Designing a minibinder against a tail assembly chaperone

The target is a tail assembly chaperone, or possibly one domain of it: MKKLPAIELKEYEIDEVDGEFVHNVTNTERHPLFFNNKSMLVGKQYGILEKGLEQELFSMLGVVDKKAIKSFTNGDEVDSEQVIKITELLSIDHMKDIIWLAFVGAKNGECYDLEEFKEKYDEDFQTTLGVYMEVLMSNFKENNQPNAFKTGLAKSVASLGGKK

The starting binder is an 87-residue miniprotein: SQFLKNVLIIISRYFAEQLEVTLENPKSDDDTRRLAAEKAVALYILIGAFGLKDERLRQSVKSLIGRFGKYLTDPEDIRDAEEILAQ

Co-folded model of the target and the binder:
């Protein structure tokens, strides 16, 4: 039995109580996440994904790179292109896009579109990053994906040496 | 910057968990274990370089290096693993 990650989507009301404005949660819905072939298709249609979730994994694994870390601590000139790429992946809007694709993949029909999803999704950056990482890692444990994690490890090691 | 450290801690925890799963899986081949061991060494260096204050994470990654460092083949990685384990 496979356990799926889940998120909460919220509805709000702004009330005035004793002359102060308060932001009240009026409804909370719990939804499963499952990044699957439907997620991939929708992601390509919306321009969120070019080559699927594997590119996301390769980029994240590239953060953990011995030569890059040693170069950084030595004060060498940093490859600004890699820093920009990592910063773009750490965009909360992008992470919400990926989480939405997993939300869509778990549904058997109509569900909130991207704009409505983002209006109801109310989590901070740290929580969002954790959910995003969960979606990434759970996707590469699935039997119907190739050994993408092994491939990602090989590519992240080989990117500096050129040998494979 | 505390923000970057928090980001790196989260990433490192998830990554360390996946490395452990891969290394402990009896069906993983030696190439996969070698690649994962190399990343475990890199992860430990990252934790130190960015001053990440998570002793449980640090010890778990060090344990992976101690248990699976035998799969390392690159002399630089072997030396780095030896230095880590001597701490």
């Amino acid at each position: 039995m496979k356990k799926l990650p889940a998120i909460e989507l919220k509805e709000y009301e702004i009330d005035e109580v004793d002359g102060e404005f308060v932001h009240n949660v009026t409804n909370t819905e719990r939804h499963p996440l499952f990044f699957n072939n439907k997620s991939m298709l929708v992601g390509k249609q919306y321009g969120i994904l070019e080559k699927g979730l594997e590119q996301e994994l390769f980029s994240m694994l590239g953060v953990v790179d011995k030569k890059a870390i040693k170069s950084f601590t030595n004060g060498d000139e940093v490859d600004s292109e890699q820093v920009i790429k990592i910063t773009e992946l750490l965009s909360i809007d992008h992470m919400k896009d990926i989480i939405w694709l997993a939300f869509v993949g778990a549904k058997n029909g109509e569900c909130y579109d991207l704009e409505e999803f983002k209006e109801k999704y109310d989590e901070d950056f740290q929580t969002t990053l954790g959910v995003y990482m969960e979606v990434l890692m759970s996707n590469f444990k699935e039997n119907n994906q190739p050994n993408a994690f092994k491939t990602g490890l090989a590519k992240s090691v080989a990117s500096l040496g050129g040998k494979k | 910057s505390q923000f970057l450290k928090n980001v790196l801690i989260i990433i490192s925890r998830y990554f360390a968990e996946q490395l452990e799963v891969t290394l402990e899986n009896p069906k993983s081949d030696d190439d996969t274990r070698r690649l994962a061991a190399e990343k475990a060494v890199a992860l430990y260096i990252l934790i130190g370089a960015f001053g990440l204050k998570d002793e449980r994470l640090r010890q778990s990654v060090k344990s992976l290096i101690g248990r699976f460092g035998k799969y390392l083949t690159d002399p630089e990685d072997i030396r780095d693993a030896e230095e880590i384990l001597a701490q």

The site is mostly helical, with hydrophobic target residues such as L61, L129, M133 and F149, and lysines at 66, 70 and 150. The binder meets it through helices 1 and 2, a loop, and acidic residues on helix 4. All structures and effects on binding here are computed, not measured. Each variant is made from the best design so far, the incumbent, and compared with it. Edits always name binder residues.

What does Q18F+T32D do, given that Q18 in helix 1 touches target M137 and F149, and T32 in helix 2 rests on target K150? Predicted affinity rises sharply, and the variant becomes the incumbent. F18 reaches target L57, F58, L61 and F140 as well as M137 and F149, while D32 hydrogen-bonds to the target backbone at A148, F149 and K150. The ring probably fills a hydrophobic pocket and the carboxylate probably caps a helix, but their contributions cannot be separated.

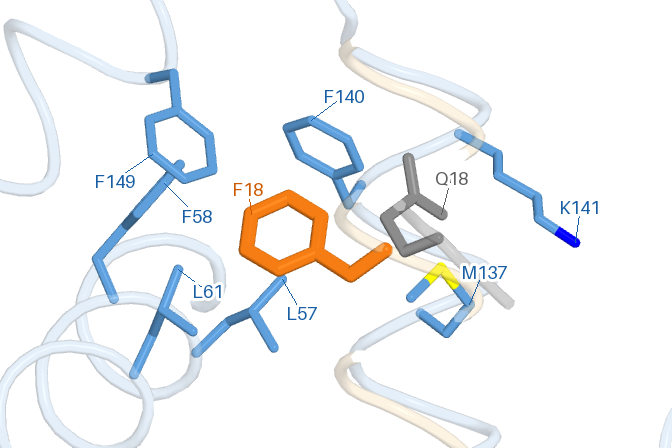
Q18F is shown with the old side chain in gray, the new one in orange, and target residues including L57, F58, L61, F140 and F149 in blue. The close-ups each come from a single predicted structure, whose polar contacts are dashed; the discussion ignores those that don't recur across predictions.

How does L19D fare, replacing a helix 1 leucine that lies against target F149? It ranks far lower, and no reliable bound arrangement emerges. A likely reason is the cost of stripping water from a charge beside an aromatic ring.

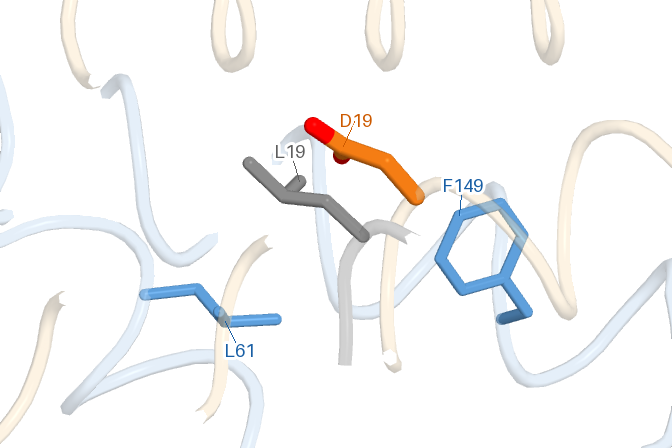
L19D is shown with target L61 and F149.

What about Y14W+D31S, where Y14 contacts target M133 and hydrogen-bonds to E134 and the G130 backbone, and D31 forms a salt bridge with target K150? The calculation strongly disfavors it. W14 adds contact with M137 but makes neither hydrogen bond, and S31 only grazes K150. Either polar loss could matter, even though binder D29 now pairs with that lysine.

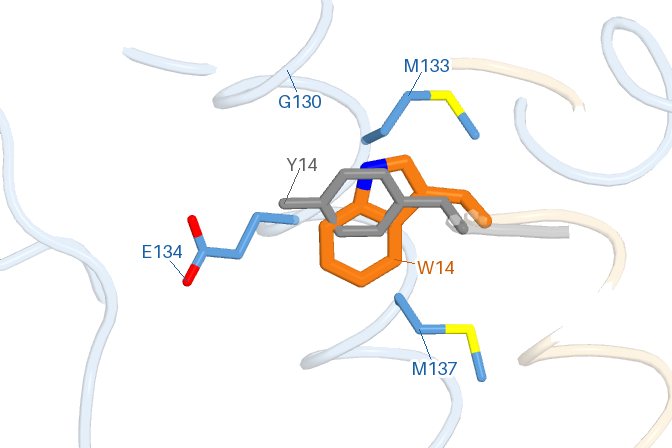
Y14W is shown with target G130, M133, E134 and M137.

In helix 1, I10 touches target Q126 and L129, and F15 sits among target M60, L61, V64 and M133. What follows from I10V+F15Y? The modelled interaction gets weaker. V10 keeps both partners, whereas Y15 loses M60 and M133, which points tentatively to the tyrosine.

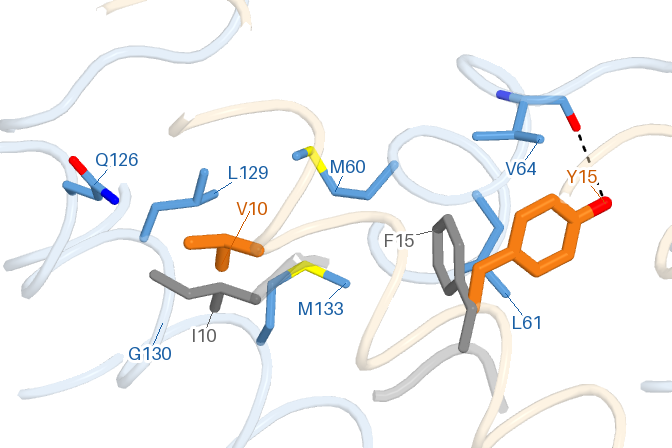
I10V+F15Y is shown with target M60, L61, V64, Q126, L129 and M133.

And F15Y alone, changing that same ring while keeping I10? It is far inferior by the score. Y15 hydrogen-bonds to the backbone of target L61 but again gives up M60 and M133, suggesting that the hydroxyl pulls the ring from its hydrophobic seat. The contacts do not explain why the fall is milder with I10V present.

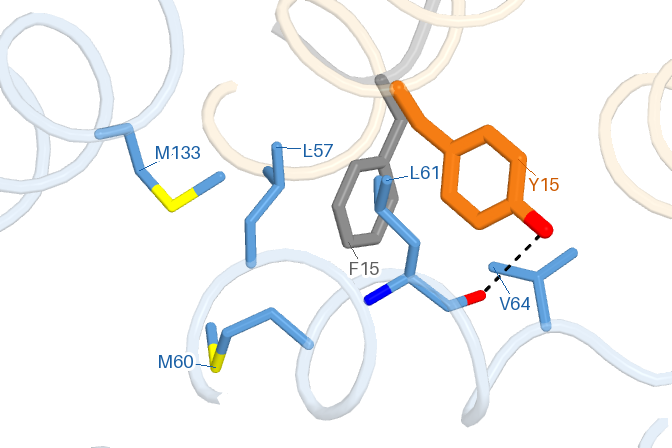
F15Y is shown with target L57, M60, L61, V64 and M133.

What happens with S28N, at a loop position that has no lasting contact with the target? This variant ranks higher and takes over as incumbent. N28 hydrogen-bonds to the backbone of target N147, binder D29 also bonds to N147, and binder K27 settles against target P146. The longer amide side chain appears to fasten the two loops together.

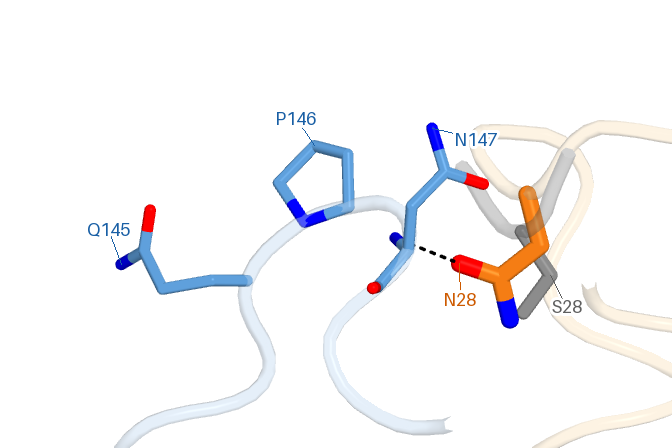
S28N is shown with target Q145, P146 and N147.

How does helix 2 take L35M+K39V, when L35 lies on target F149 and K150, and K39 touches target L61, F149 and L153 and hydrogen-bonds to the L61 and V64 backbone? Predicted affinity falls steeply. M35 keeps its partners and adds L153, but V39 retains only L61. The lost lysine is the likelier cause, since valine has neither its reach nor its amino group.

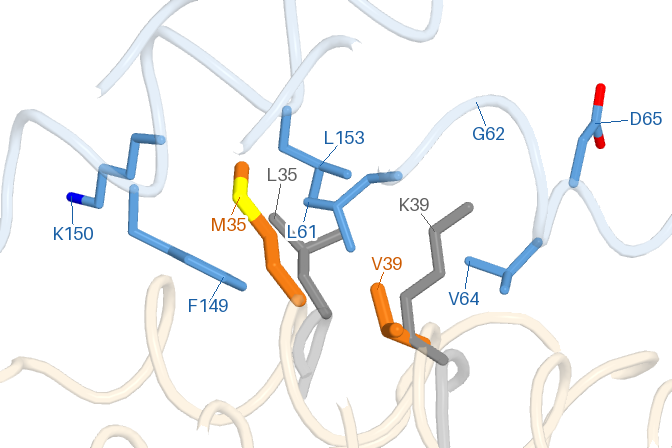
L35M+K39V is shown with target L61, V64, F149, K150 and L153.

What comes of I10N+Y14L, with I10 against target Q126 and L129, and Y14 touching target M133 and hydrogen-bonding to E134? The modelled interaction gets much weaker. N10 hydrogen-bonds to Q126 but leaves L129, while L14 touches L57, M133 and M137 and cannot bond to E134. Both tyrosine replacements lose that bond, which hints at its value, although neither is tested alone.

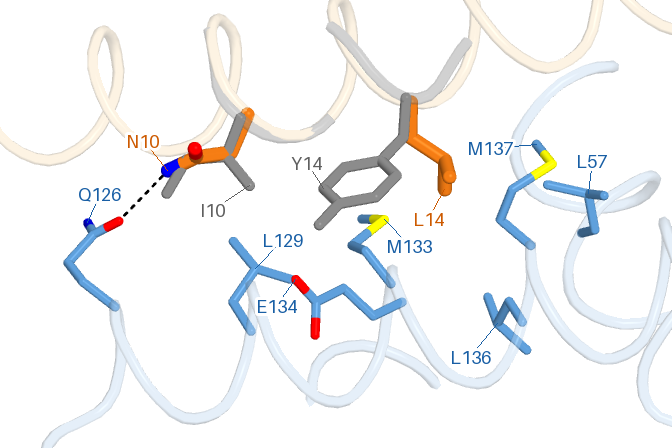
I10N+Y14L is shown with target L57, Q126, L129, M133, E134 and M137.

L19 and A36 both lean on target F149, from different helices. What is the effect of L19M+A36S? The pair is heavily disfavored by the calculation. M19 holds no consistent target contact, and S36 merely brushes F149. A flexible methionine and a polar serine probably enclose the ring poorly, and either could be responsible.

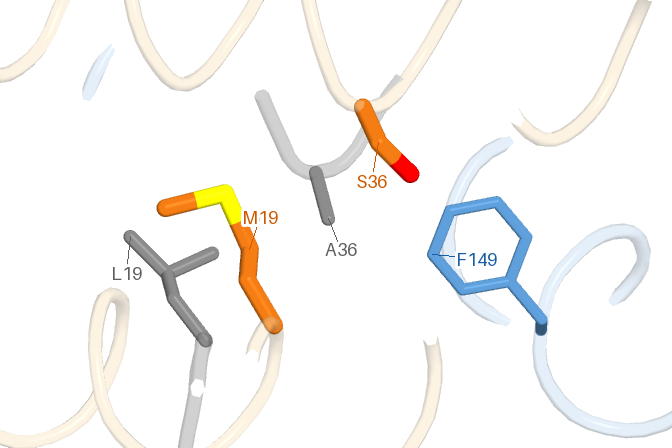
L19M+A36S is shown with target F149.

Where does V21Q+F50S land, with V21 in helix 1 touching target M137 and F50 in helix 2 touching target F72? It lands far lower in the ranking. Q21 only skims target F140 and K141, and S50 has no stable target partner. Hydrophobic contact disappears at two distant spots, plausibly explaining the drop without showing which matters more.

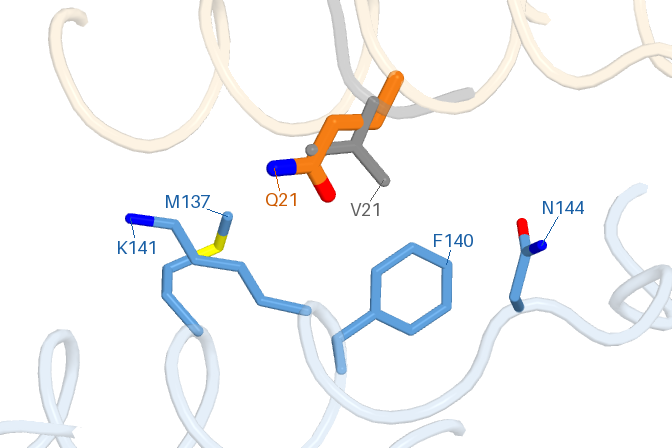
V21Q is shown with target M137, F140, K141 and N144.

What of I11V+F15L, where I11 meets target L90 and L129, and F15 meets target M60, L61 and V64? Predicted affinity rises, making this the new incumbent. V11 keeps L129, and L15 keeps M60 and L61. Elsewhere, binder L4 and L8 gain target V83 and I86 respectively, and Y14 gains M137. Smaller nonpolar side chains may let helix 1 seat better, though neither edit is isolated.

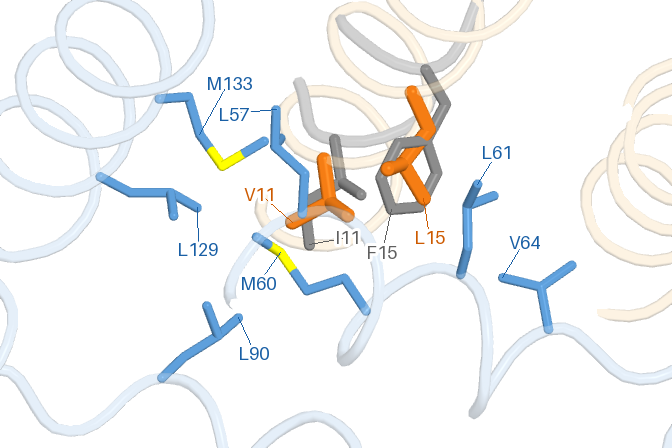
I11V+F15L is shown with target M60, L61, V64, L90 and L129.

How does L19V+T22I compare, given that L19 touches target L61 and F149, and T22, also in helix 1, touches F149? The ranking is essentially unchanged, so the incumbent stays. V19 preserves both contacts, and I22 adds target F140. Small gains and losses along helix 2 may offset one another.

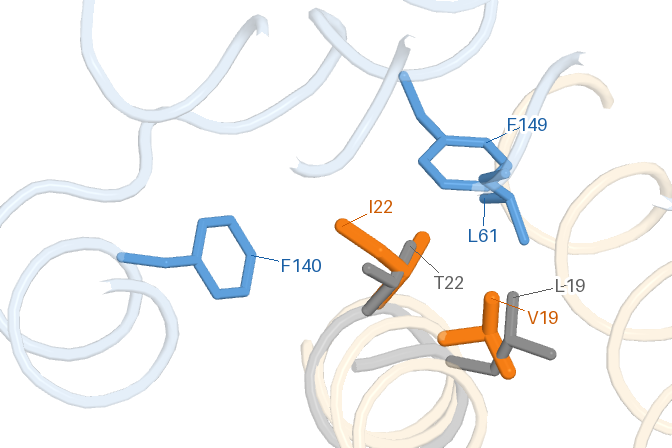
L19V+T22I is shown with target L61, F140 and F149.

What does D31E+V41I bring to helix 2, where D31 and V41 have only glancing contact with target K150 and K66 respectively? Predicted affinity holds about level, and neither edit is kept. The longer side chains remain just as peripheral, probably because they occupy the rim and keep the same chemistry.

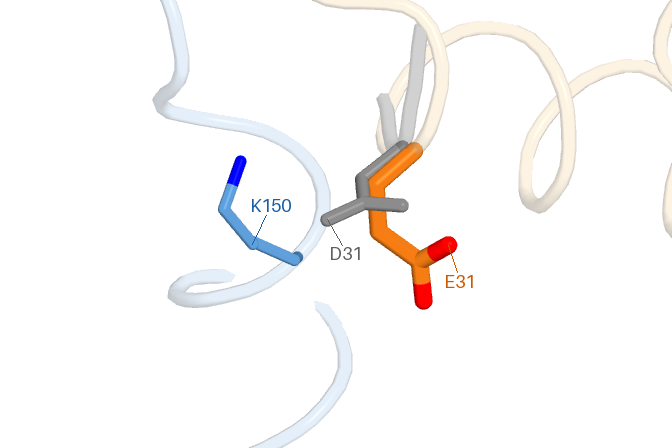
D31E is shown with target K150.

And L19V+I45L, with L19 on target L61 and F149, and I45 in helix 2 alongside target K66 and K70? It roughly ties with the incumbent, which is retained. V19 touches only L61 this time, and L45 only K66. Both positions seem to tolerate these conservative swaps despite the lost contacts.

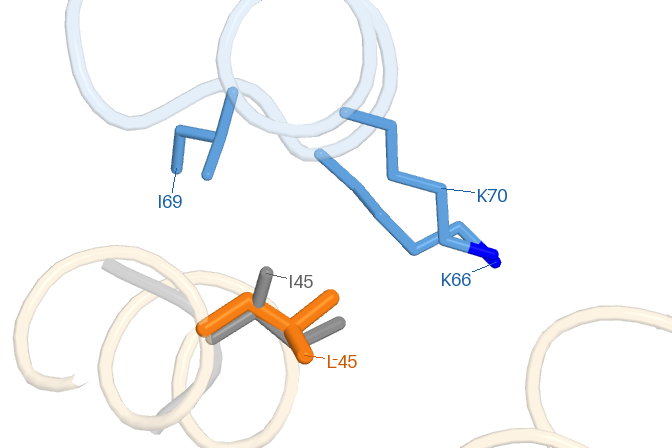
I45L is shown with target K66, I69 and K70.

What results from F18W+L43K, when F18 is surrounded by target L57, F58, L61, M137, F140 and F149, and L43 in helix 2 hardly reaches target V64? The variant is greatly inferior by the score, with no trustworthy placement on the target. Tryptophan may overfill the pocket, or lysine may bring charge into a nonpolar neighborhood; there are no dependable contacts to decide between them.

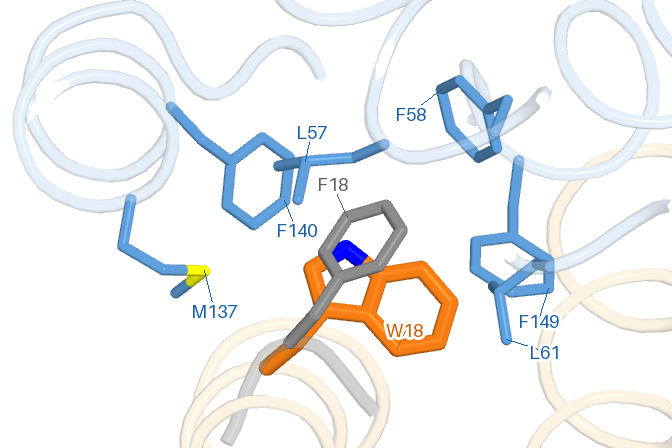
F18W is shown with target L57, F58, L61, M137, F140 and F149, with the variant overlaid on the earlier design's pose.

The best design overall carries I11V+F15L+Q18F+S28N+T32D, ranks far above the start, and has a confidently predicted interface: SQFLKNVLIIVSRYLAEFLEVTLENPKNDDDDRRLAAEKAVALYILIGAFGLKDERLRQSVKSLIGRFGKYLTDPEDIRDAEEILAQ

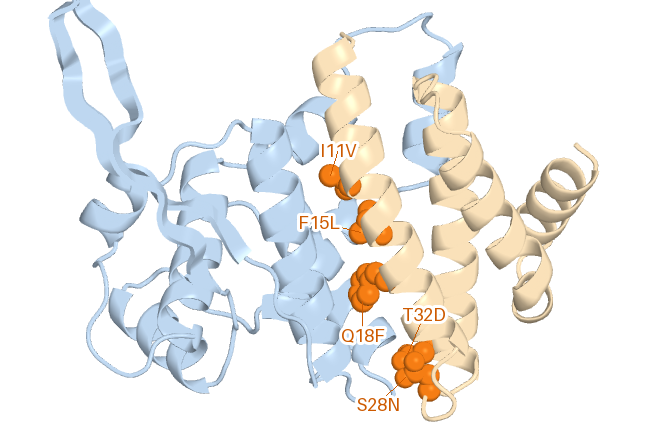
The whole final complex is shown with the target in pale blue, the binder in pale orange, and side chains that differ from the start as orange spheres.

So what does this target want from a binder? The predictions favor a hydrophobic face on helix 1, with phenylalanine at 18 in the pocket lined by target L57, F58, L61, M137, F140 and F149. Valine at 11 and leucine at 15 are favored as a pair, and position 19 accepts leucine or valine. Binder L35 and A36 help enclose target F149, while I10, V21 and F50 extend the nonpolar contact.

The favored polar groups have specific partners. Binder N28 and D32 bond to the target backbone between N147 and K150, K39 to the backbone at L61 and V64, and Y14 to the E134 side chain. Binder E76, D77 and D80 pair with target K66 and K70, although no variant tests them.

The calculations argue against aspartate at 19 and tyrosine at 15. Less certainly, because those edits come in pairs, they discourage replacing Y14 or K39, enlarging F18, putting methionine at 19, or making positions 10, 21, 36, 43 and 50 polar. Conservative changes at 22, 31, 41 and 45 bring no predicted gain in the combinations tried.